The target was basic blue protein, from Malvaceae.

Target sequence: MRRRAIIMVILMVLQFGAIHSKPTTYMVGDEDGWDSGLDMEGWTKGKTFHAGDFLVFTYDGQQFDVAVVNQTGHDSCSLNEGAKVFHSGNDKIQLAFGANYFIDTVADLCAAGMKMAINATAPPPSV

Starting minibinder sequence: SELLAQFEGGTPGSPEERRAVEAARQKLLAELLKLKAQLKEAKEEFAAGPTEALREKIRSLKAQQFEVSQKIREVAPLQ

Computed backbone of the complex, before any changes:
């Protein structure tokens, strides 16, 4: 790219960055964490999520895990191709624009409610 | 483990063993869903009127839910 074209791209990127609020970090399940409950839909209720926000999953990595899946994986409590599985017990995962799906990989735990569907919308403009 | 002790004996991989493992899975899942409902109710009661008794009940239900979840994970690899 020419120097002038690079400067224009940088200015456009900076301008779009300046019109959006800073991302929010959510502790999944609050102080109870990911492994505390089987009502993750209850935890998401009343929250508004935006693209670029972070979810922090805290859990016992010897007993639980977190998988980022597609809708089929979420609805069927299975791992789709390309699913990413975390075992660390403390994972910070950034929300993509649109639908984001998370499960525990054990089908019975997922089916019992260790699963979450989050729709992340565009970040609001900065004040 | 204690979960395997709940199964009536049979040859490993036998139809009888598979039925026993499935019955144990169903029992654990039913218990988990019961604990989930009890915990939801206790949390709603606590939000409406916090008490130390409700806080302790919630702590106890969470511990039971964690224990049952661990047993479910122990049975899953047998599938």
């Amino acid at each position: 790219m020419r120097r002038r074209a690079i400067i224009m791209v940088i200015l456009m990127v900076l301008q779009f960055g300046a019109i959006h609020s800073k991302p929010t970090t959510y502790m999944v399940g609050d102080e109870d964490g990911w492994d505390s409950g089987l009502d993750m839909e209850g935890w998401t209720k009343g929250k508004t999520f935006h693209a670029g926000d972070f979810l922090v999953f805290t859990y016992d990595g010897q007993q639980f895990d977190v998988a980022v899946v597609n809708q089929t994986g979420h609805d069927s409590c299975s791992l789709n191709e390309g699913a990413k599985v975390f075992h660390s017990g403390n994972d910070k995962i950034q929300l993509a624009f649109g639908a984001n799906y998370f499960i525990d990989t054990v089908a019975d735990l997922c089916a019992a409610g260790m699963k979450m569907a989050i729709n992340a919308t565009a970040p609001p403009p900065s004040v | 483990s204690e979960l395997l002790a709940q199964f009536e004996g049979g040859t490993p991989g036998s139809p009888e063993e598979r039925r026993a493992v499935e019955a144990a899975r169903q029992k654990l899942l039913a218990e988990l869903l019961k604990l989930k409902a009890q915990l939801k109710e206790a949390k709603e009661e606590f939000a409406a009127g916090p008490t130390e008794a409700l806080r302790e009940k919630i702590r106890s239900l969470k511990a039971q839910q964690f224990e049952v979840s661990q047993k479910i994970r122990e049975v899953a690899p047998l599938q």

The structures and binding effects here were all computed, so experiments might show something different.

Our first candidate carried R73W, in the binder's third helix. Following this change, the target was predicted to be bound far worse than by the starting design. The arginine had formed salt bridges with target D65 and D104, hydrogen-bonded to the backbone of Q63, and rested against Q63 and V106. With tryptophan, the binder could not be placed reliably. A bulky, uncharged ring was probably a poor substitute among those acidic side chains. The starting sequence remained the working design, our reference for comparison.

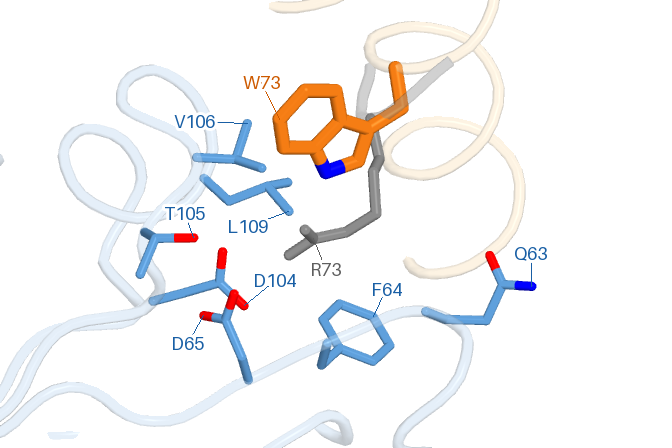
R73W overlaid on the earlier pose, with the old side chain in gray, the new one in orange, and target residues including Q63, D65, D104 and V106 in blue. Each close-up shows one of several predicted models, with close polar atoms joined by dashes; a bond that most other predictions lack is treated as absent in the text.

The next candidate combined K36G in helix 2 with S69D and I72K in helix 3, and in the modelled complex the combination was strongly affinity-reducing. Binder K36 had hydrogen-bonded to the target backbone at L38 and A112, S69 had lain against target F64, and I72 against target D108 and L109. No trustworthy arrangement emerged for the variant. Losing the lysine's hydrogen bonds could have hurt, as could either new charge, but the effects could not be separated. None of the changes was kept.

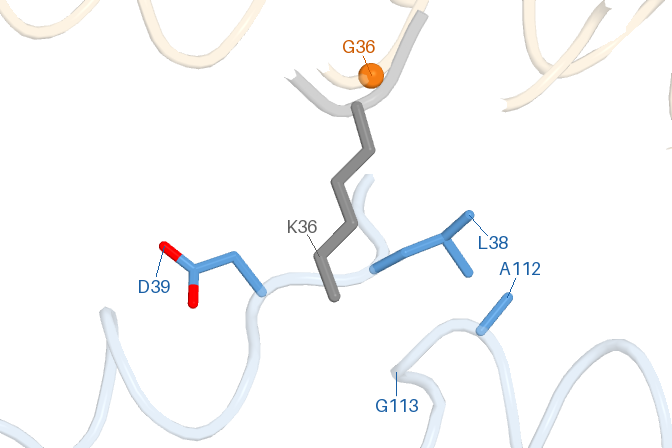
K36G overlaid on the earlier pose, beside target L38, D39, A112 and G113.

According to the prediction, the L29E variant bound the target far worse than the working design. This helix 2 leucine had only grazed target D108 and A112, yet with glutamate the binder's placement became uncertain. Since there was little packing to lose, a likely reason was repulsion between the new negative charge and target D108. Leucine stayed.

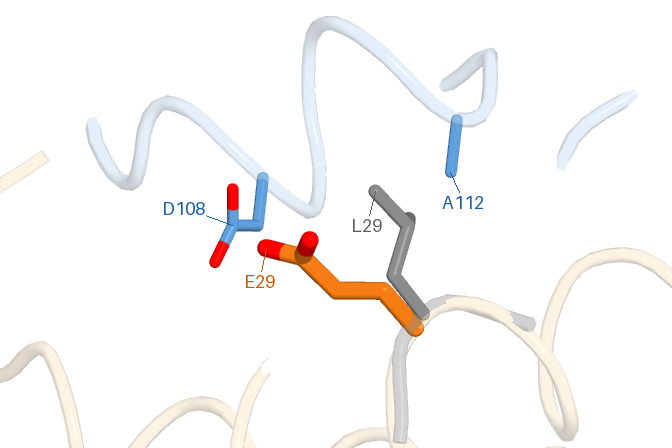
L29E overlaid on the earlier pose, near target D108 and A112.

Q65I, in helix 3, was a large gain for predicted binding. The glutamine had hardly reached target S36 and G37, whereas isoleucine settled against both. Binder K36 also gained packing against target S36 and a hydrogen bond to its backbone, although binder R73 lost its salt bridge to target D104. Small residues such as serine and glycine leave a loop's backbone accessible, and a branched hydrophobic side chain plausibly fitted that surface better than a flexible polar one. Q65I entered the working design.

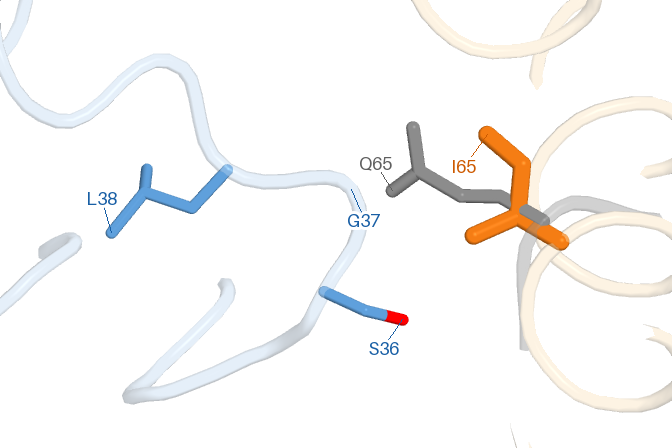
Q65I beside target S36, G37 and L38.

R59A, also in the binder's third helix, was expected to leave affinity for the target about intact. Neither arginine nor alanine made a lasting contact with the target, which suggested that this particular positive charge contributed little. The change was not carried forward.

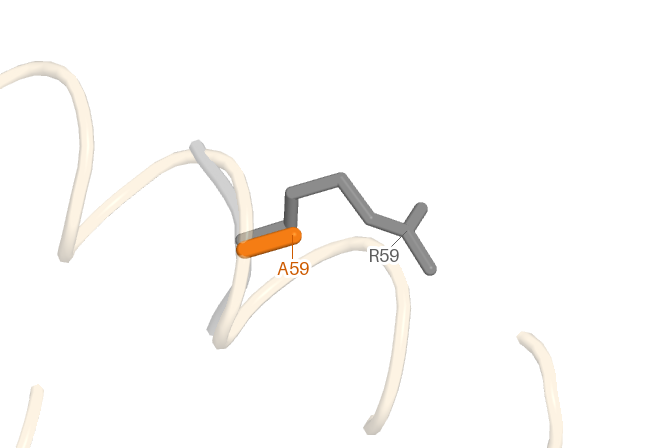
R59A, with no target residue close enough to be drawn.

As far as predicted binding went, G10L was beneficial. The position lay in a binder loop, and neither glycine nor leucine engaged the target consistently, so the contacts did not explain the improvement. Replacing glycine can restrict a loop's motion, but that remained only a possibility here. The working design now held both Q65I and G10L.

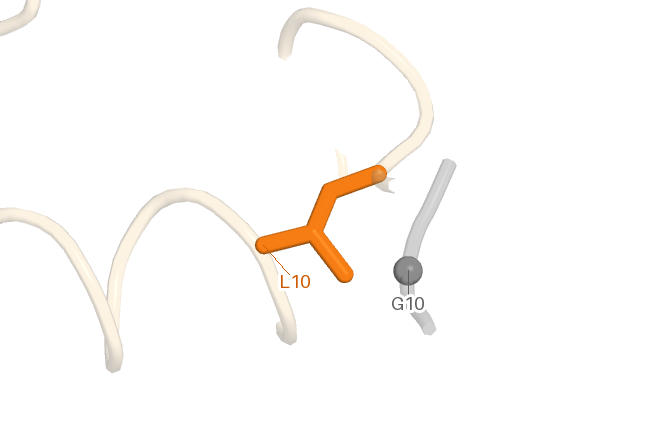
G10L, with no target residue within drawing range.

Following R25K, in helix 2, the target was predicted to be bound worse than by the working design. Arginine had both leaned on target D108 and formed a salt bridge with it, while lysine made only marginal contact. The charge was the same, so the difference probably lay in arginine's longer reach and its broad guanidinium group, which pairs well with a carboxylate. R25 was retained.

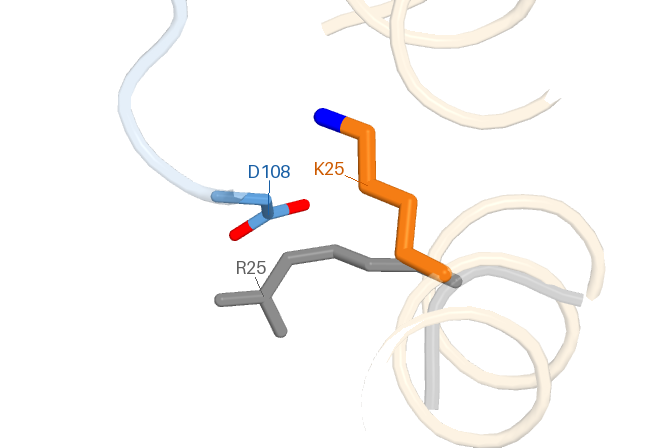
R25K next to target D108.

In the computed complex, L29K in helix 2 was a roughly affinity-neutral change. In the working design, the leucine sat against target A112. Lysine instead lay along target D108 and formed a salt bridge with it. Elsewhere, binder I72 gained contact with that same aspartate, and binder R73 lost a hydrogen bond to the backbone of target Q62. The new salt bridge brought no net advantage, so leucine stayed, but the contrast with L29E supported the idea that the sign of the charge mattered here.

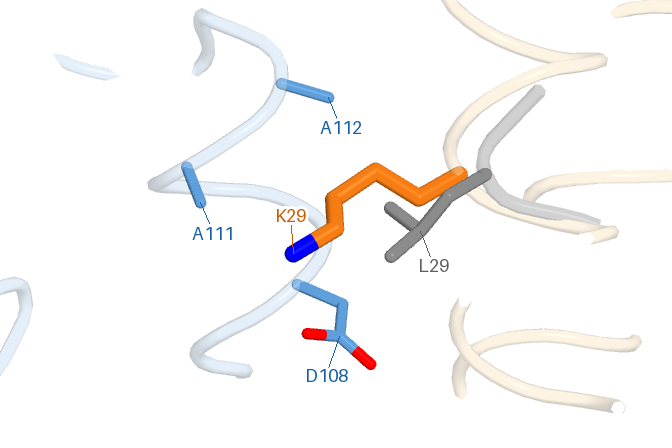
L29K with target D108, A111 and A112.

According to the prediction, the F66Y variant bound much as the working design did. This helix 3 phenylalanine rested on target Q63 and hydrogen-bonded to it through its own backbone. Tyrosine preserved both interactions and added hydrogen bonds to target D60 and Q63. Polar groups must give up bonds to water when they pair with each other, which may be why the additions made so little difference. The change was set aside.

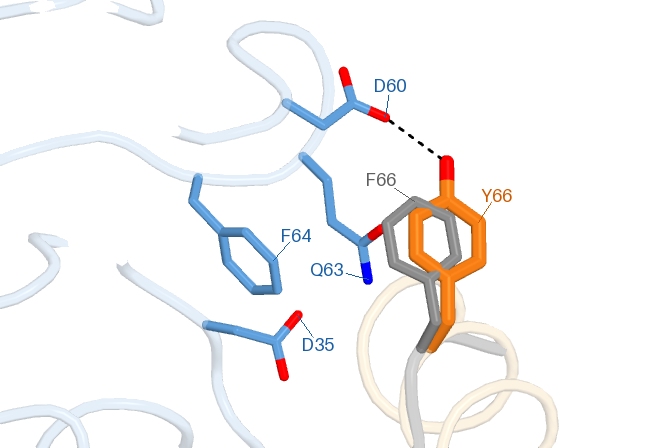
F66Y among target D35, D60, Q63 and F64.

I72V, further along helix 3, was essentially binding-neutral in the prediction. Isoleucine had contacted target L109, and the slightly smaller valine contacted both D108 and L109. Either branched hydrophobic side chain seemed able to cover this patch of target helix, and the working design kept isoleucine.

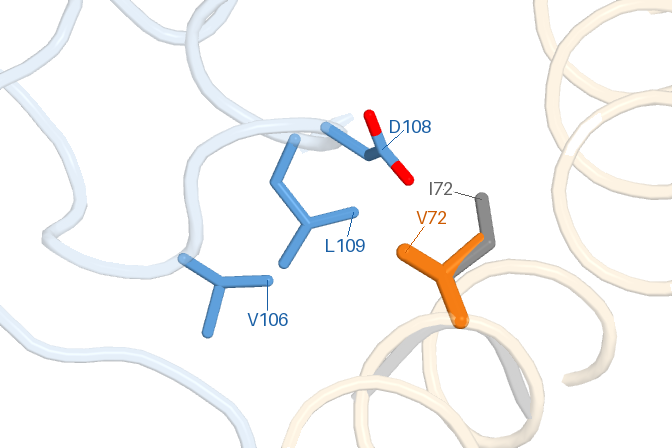
I72V beside target V106, D108 and L109.

K40G, in the binder's second helix, was expected to leave affinity largely unchanged. Glycine removed a salt bridge to target D39 and offered no stable contact in return. Binder K36 also lost its packing against target S36 and G37, and binder F66 its backbone hydrogen bond to target Q63, while binder R73 regained its salt bridge to target D104. Either the lost contacts were worth little or the gain offset them. K40 stayed in place.

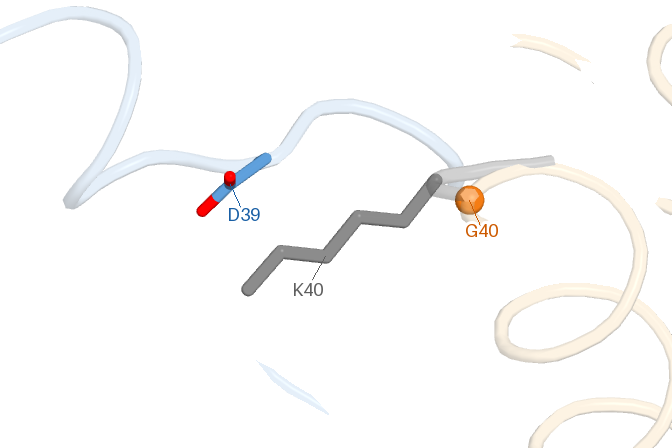
K40G near target D39.

Another candidate brought together L3F in helix 1 with Q70G and V75L in helix 3. For predicted binding, the set was beneficial. Binder positions 3 and 75 had no persistent target contact before or after, and position 70 only brushed target Q63 as either glutamine or glycine.

The contact shifts appeared elsewhere. Binder F66 gained packing against target D60, and binder R73 recovered the salt bridge to target D104 while losing its hydrogen bond to the backbone of Q62. Binder L32 and K36 lost their packing against target A112 and G37, respectively. A small adjustment in how the helices sat might have helped, but no single change could be credited. All three joined the working design.

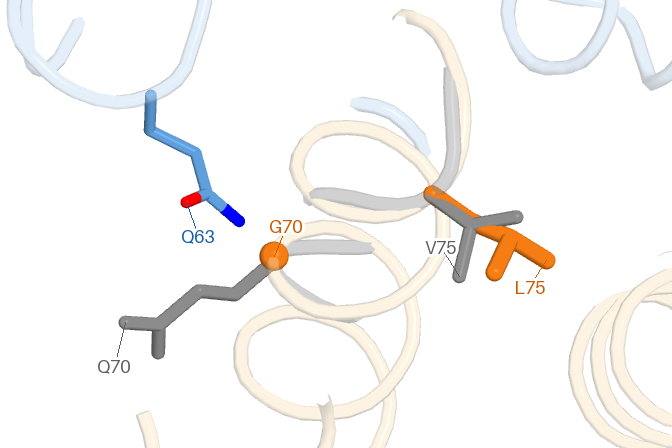
Q70G and V75L, shown with target Q63.

Following G9A in a binder loop, E16A in helix 2 and I65Q in helix 3, the target was predicted to be bound worse than by the working design. Positions 9 and 16 had no regular contact with the target in either form. The restored glutamine at 65 still lay against target S36 and G37, and even hydrogen-bonded to the G37 backbone. Binder L32 gained contact with target S36, while binder K36 gained contact with target G37 but lost its hydrogen bond to the S36 backbone. The earlier Q65I result made the loss of isoleucine the natural suspect, though this candidate did not isolate it. None of these changes was adopted.

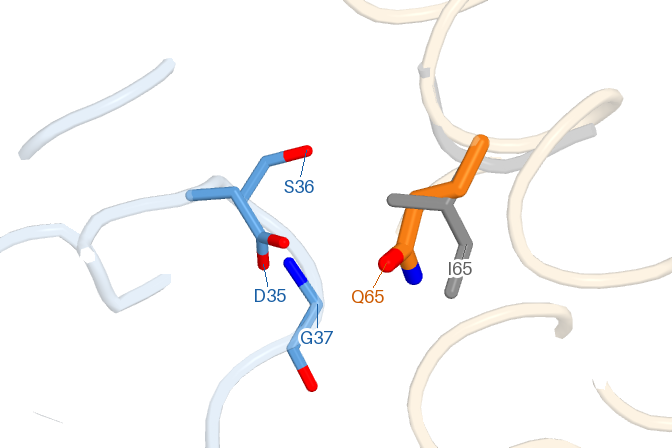
I65Q beside target D35, S36 and G37.

For the modelled complex, L29T was close to affinity-neutral. The helix 2 leucine now rested against target D108, which the shorter threonine scarcely reached, and binder L32 regained contact with target A112. Position 29 had thus tolerated hydrophobic, positive and small polar side chains, while the acidic one had fared badly. Leucine was again retained.

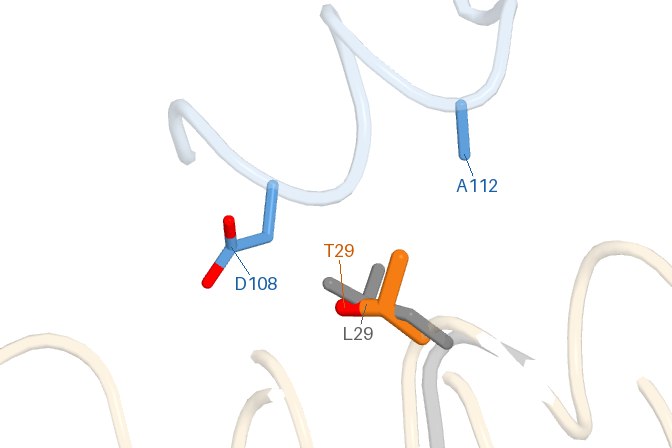
L29T with target D108 and A112.

According to the prediction, the L33V variant bound about as well as the working design. Leucine had reached from helix 2 to target A112, and the shorter valine no longer held any target contact. That small hydrophobic contact was apparently dispensable, but giving it up offered no benefit, so L33 stayed.

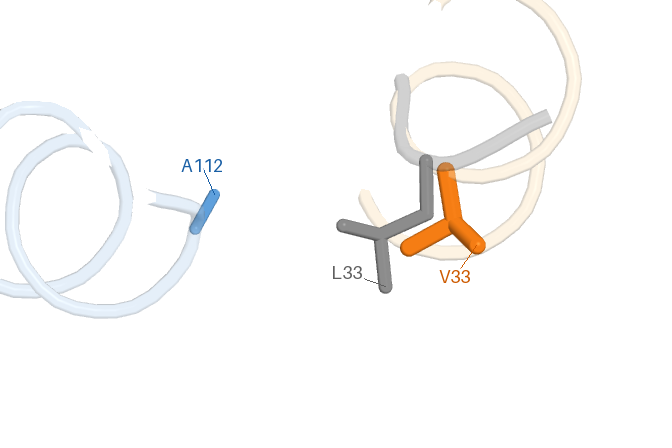
L33V near target A112.

R73E, in helix 3, was a large loss for predicted binding. Arginine had formed a salt bridge with target D104, hydrogen-bonded to the Q63 backbone, and lain against Q63, F64 and V106. Glutamate merely skimmed Q63 and V106. Binder L33, L39 and I65 also lost their packing against target A112, G37 and S36, respectively. Together with R73W, this suggested that the site needed arginine's combination of reach, positive charge and hydrogen bonding, with glutamate probably also repelled by the nearby aspartates. The change was rejected.

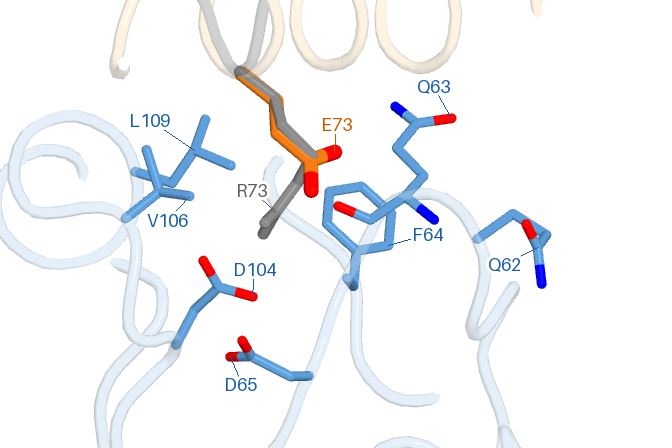
R73E among target residues including Q63, F64, D65, D104 and V106.

The best design overall carried L3F, G10L, Q65I, Q70G and V75L. It was predicted to bind far better than the starting design, and its interface was modelled with confidence.

Final sequence: SEFLAQFEGLTPGSPEERRAVEAARQKLLAELLKLKAQLKEAKEEFAAGPTEALREKIRSLKAQIFEVSGKIRELAPLQ

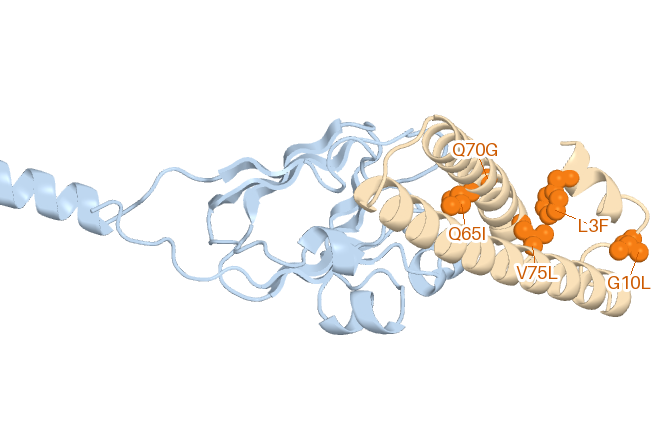
The whole final complex, with the target in pale blue, the binder in pale orange, and the side chains that differ from the start as orange spheres.

So what did this target want from a binder? The predictions favored helices 2 and 3 presenting well-placed positive charges to its acidic surface. The clearest case was arginine at binder position 73, reaching target D104 and the Q63 backbone, followed by arginine at 25, where lysine was an inferior partner for target D108. They also favored a branched hydrophobic side chain, isoleucine, at 65 against target S36 and G37. Either phenylalanine or tyrosine served at 66 beside target Q63, and either isoleucine or valine at 72 beside target L109.

In the final model, binder K43 and K62 paired with target D32, binder K36 and S69 hydrogen-bonded to target S36, and binder L39 rested on target G37, although none of these was tested alone. The predictions also favored leucine at binder position 10 and the L3F, Q70G and V75L set, for reasons their direct contacts left unclear. Binder positions 33, 40 and 59 tolerated smaller residues, and an extra hydrogen bond or salt bridge did not by itself improve predicted binding. What the predictions argued against was an acidic side chain at binder position 29 or 73, a bulky ring in place of R73, and the combination of K36G, S69D and I72K.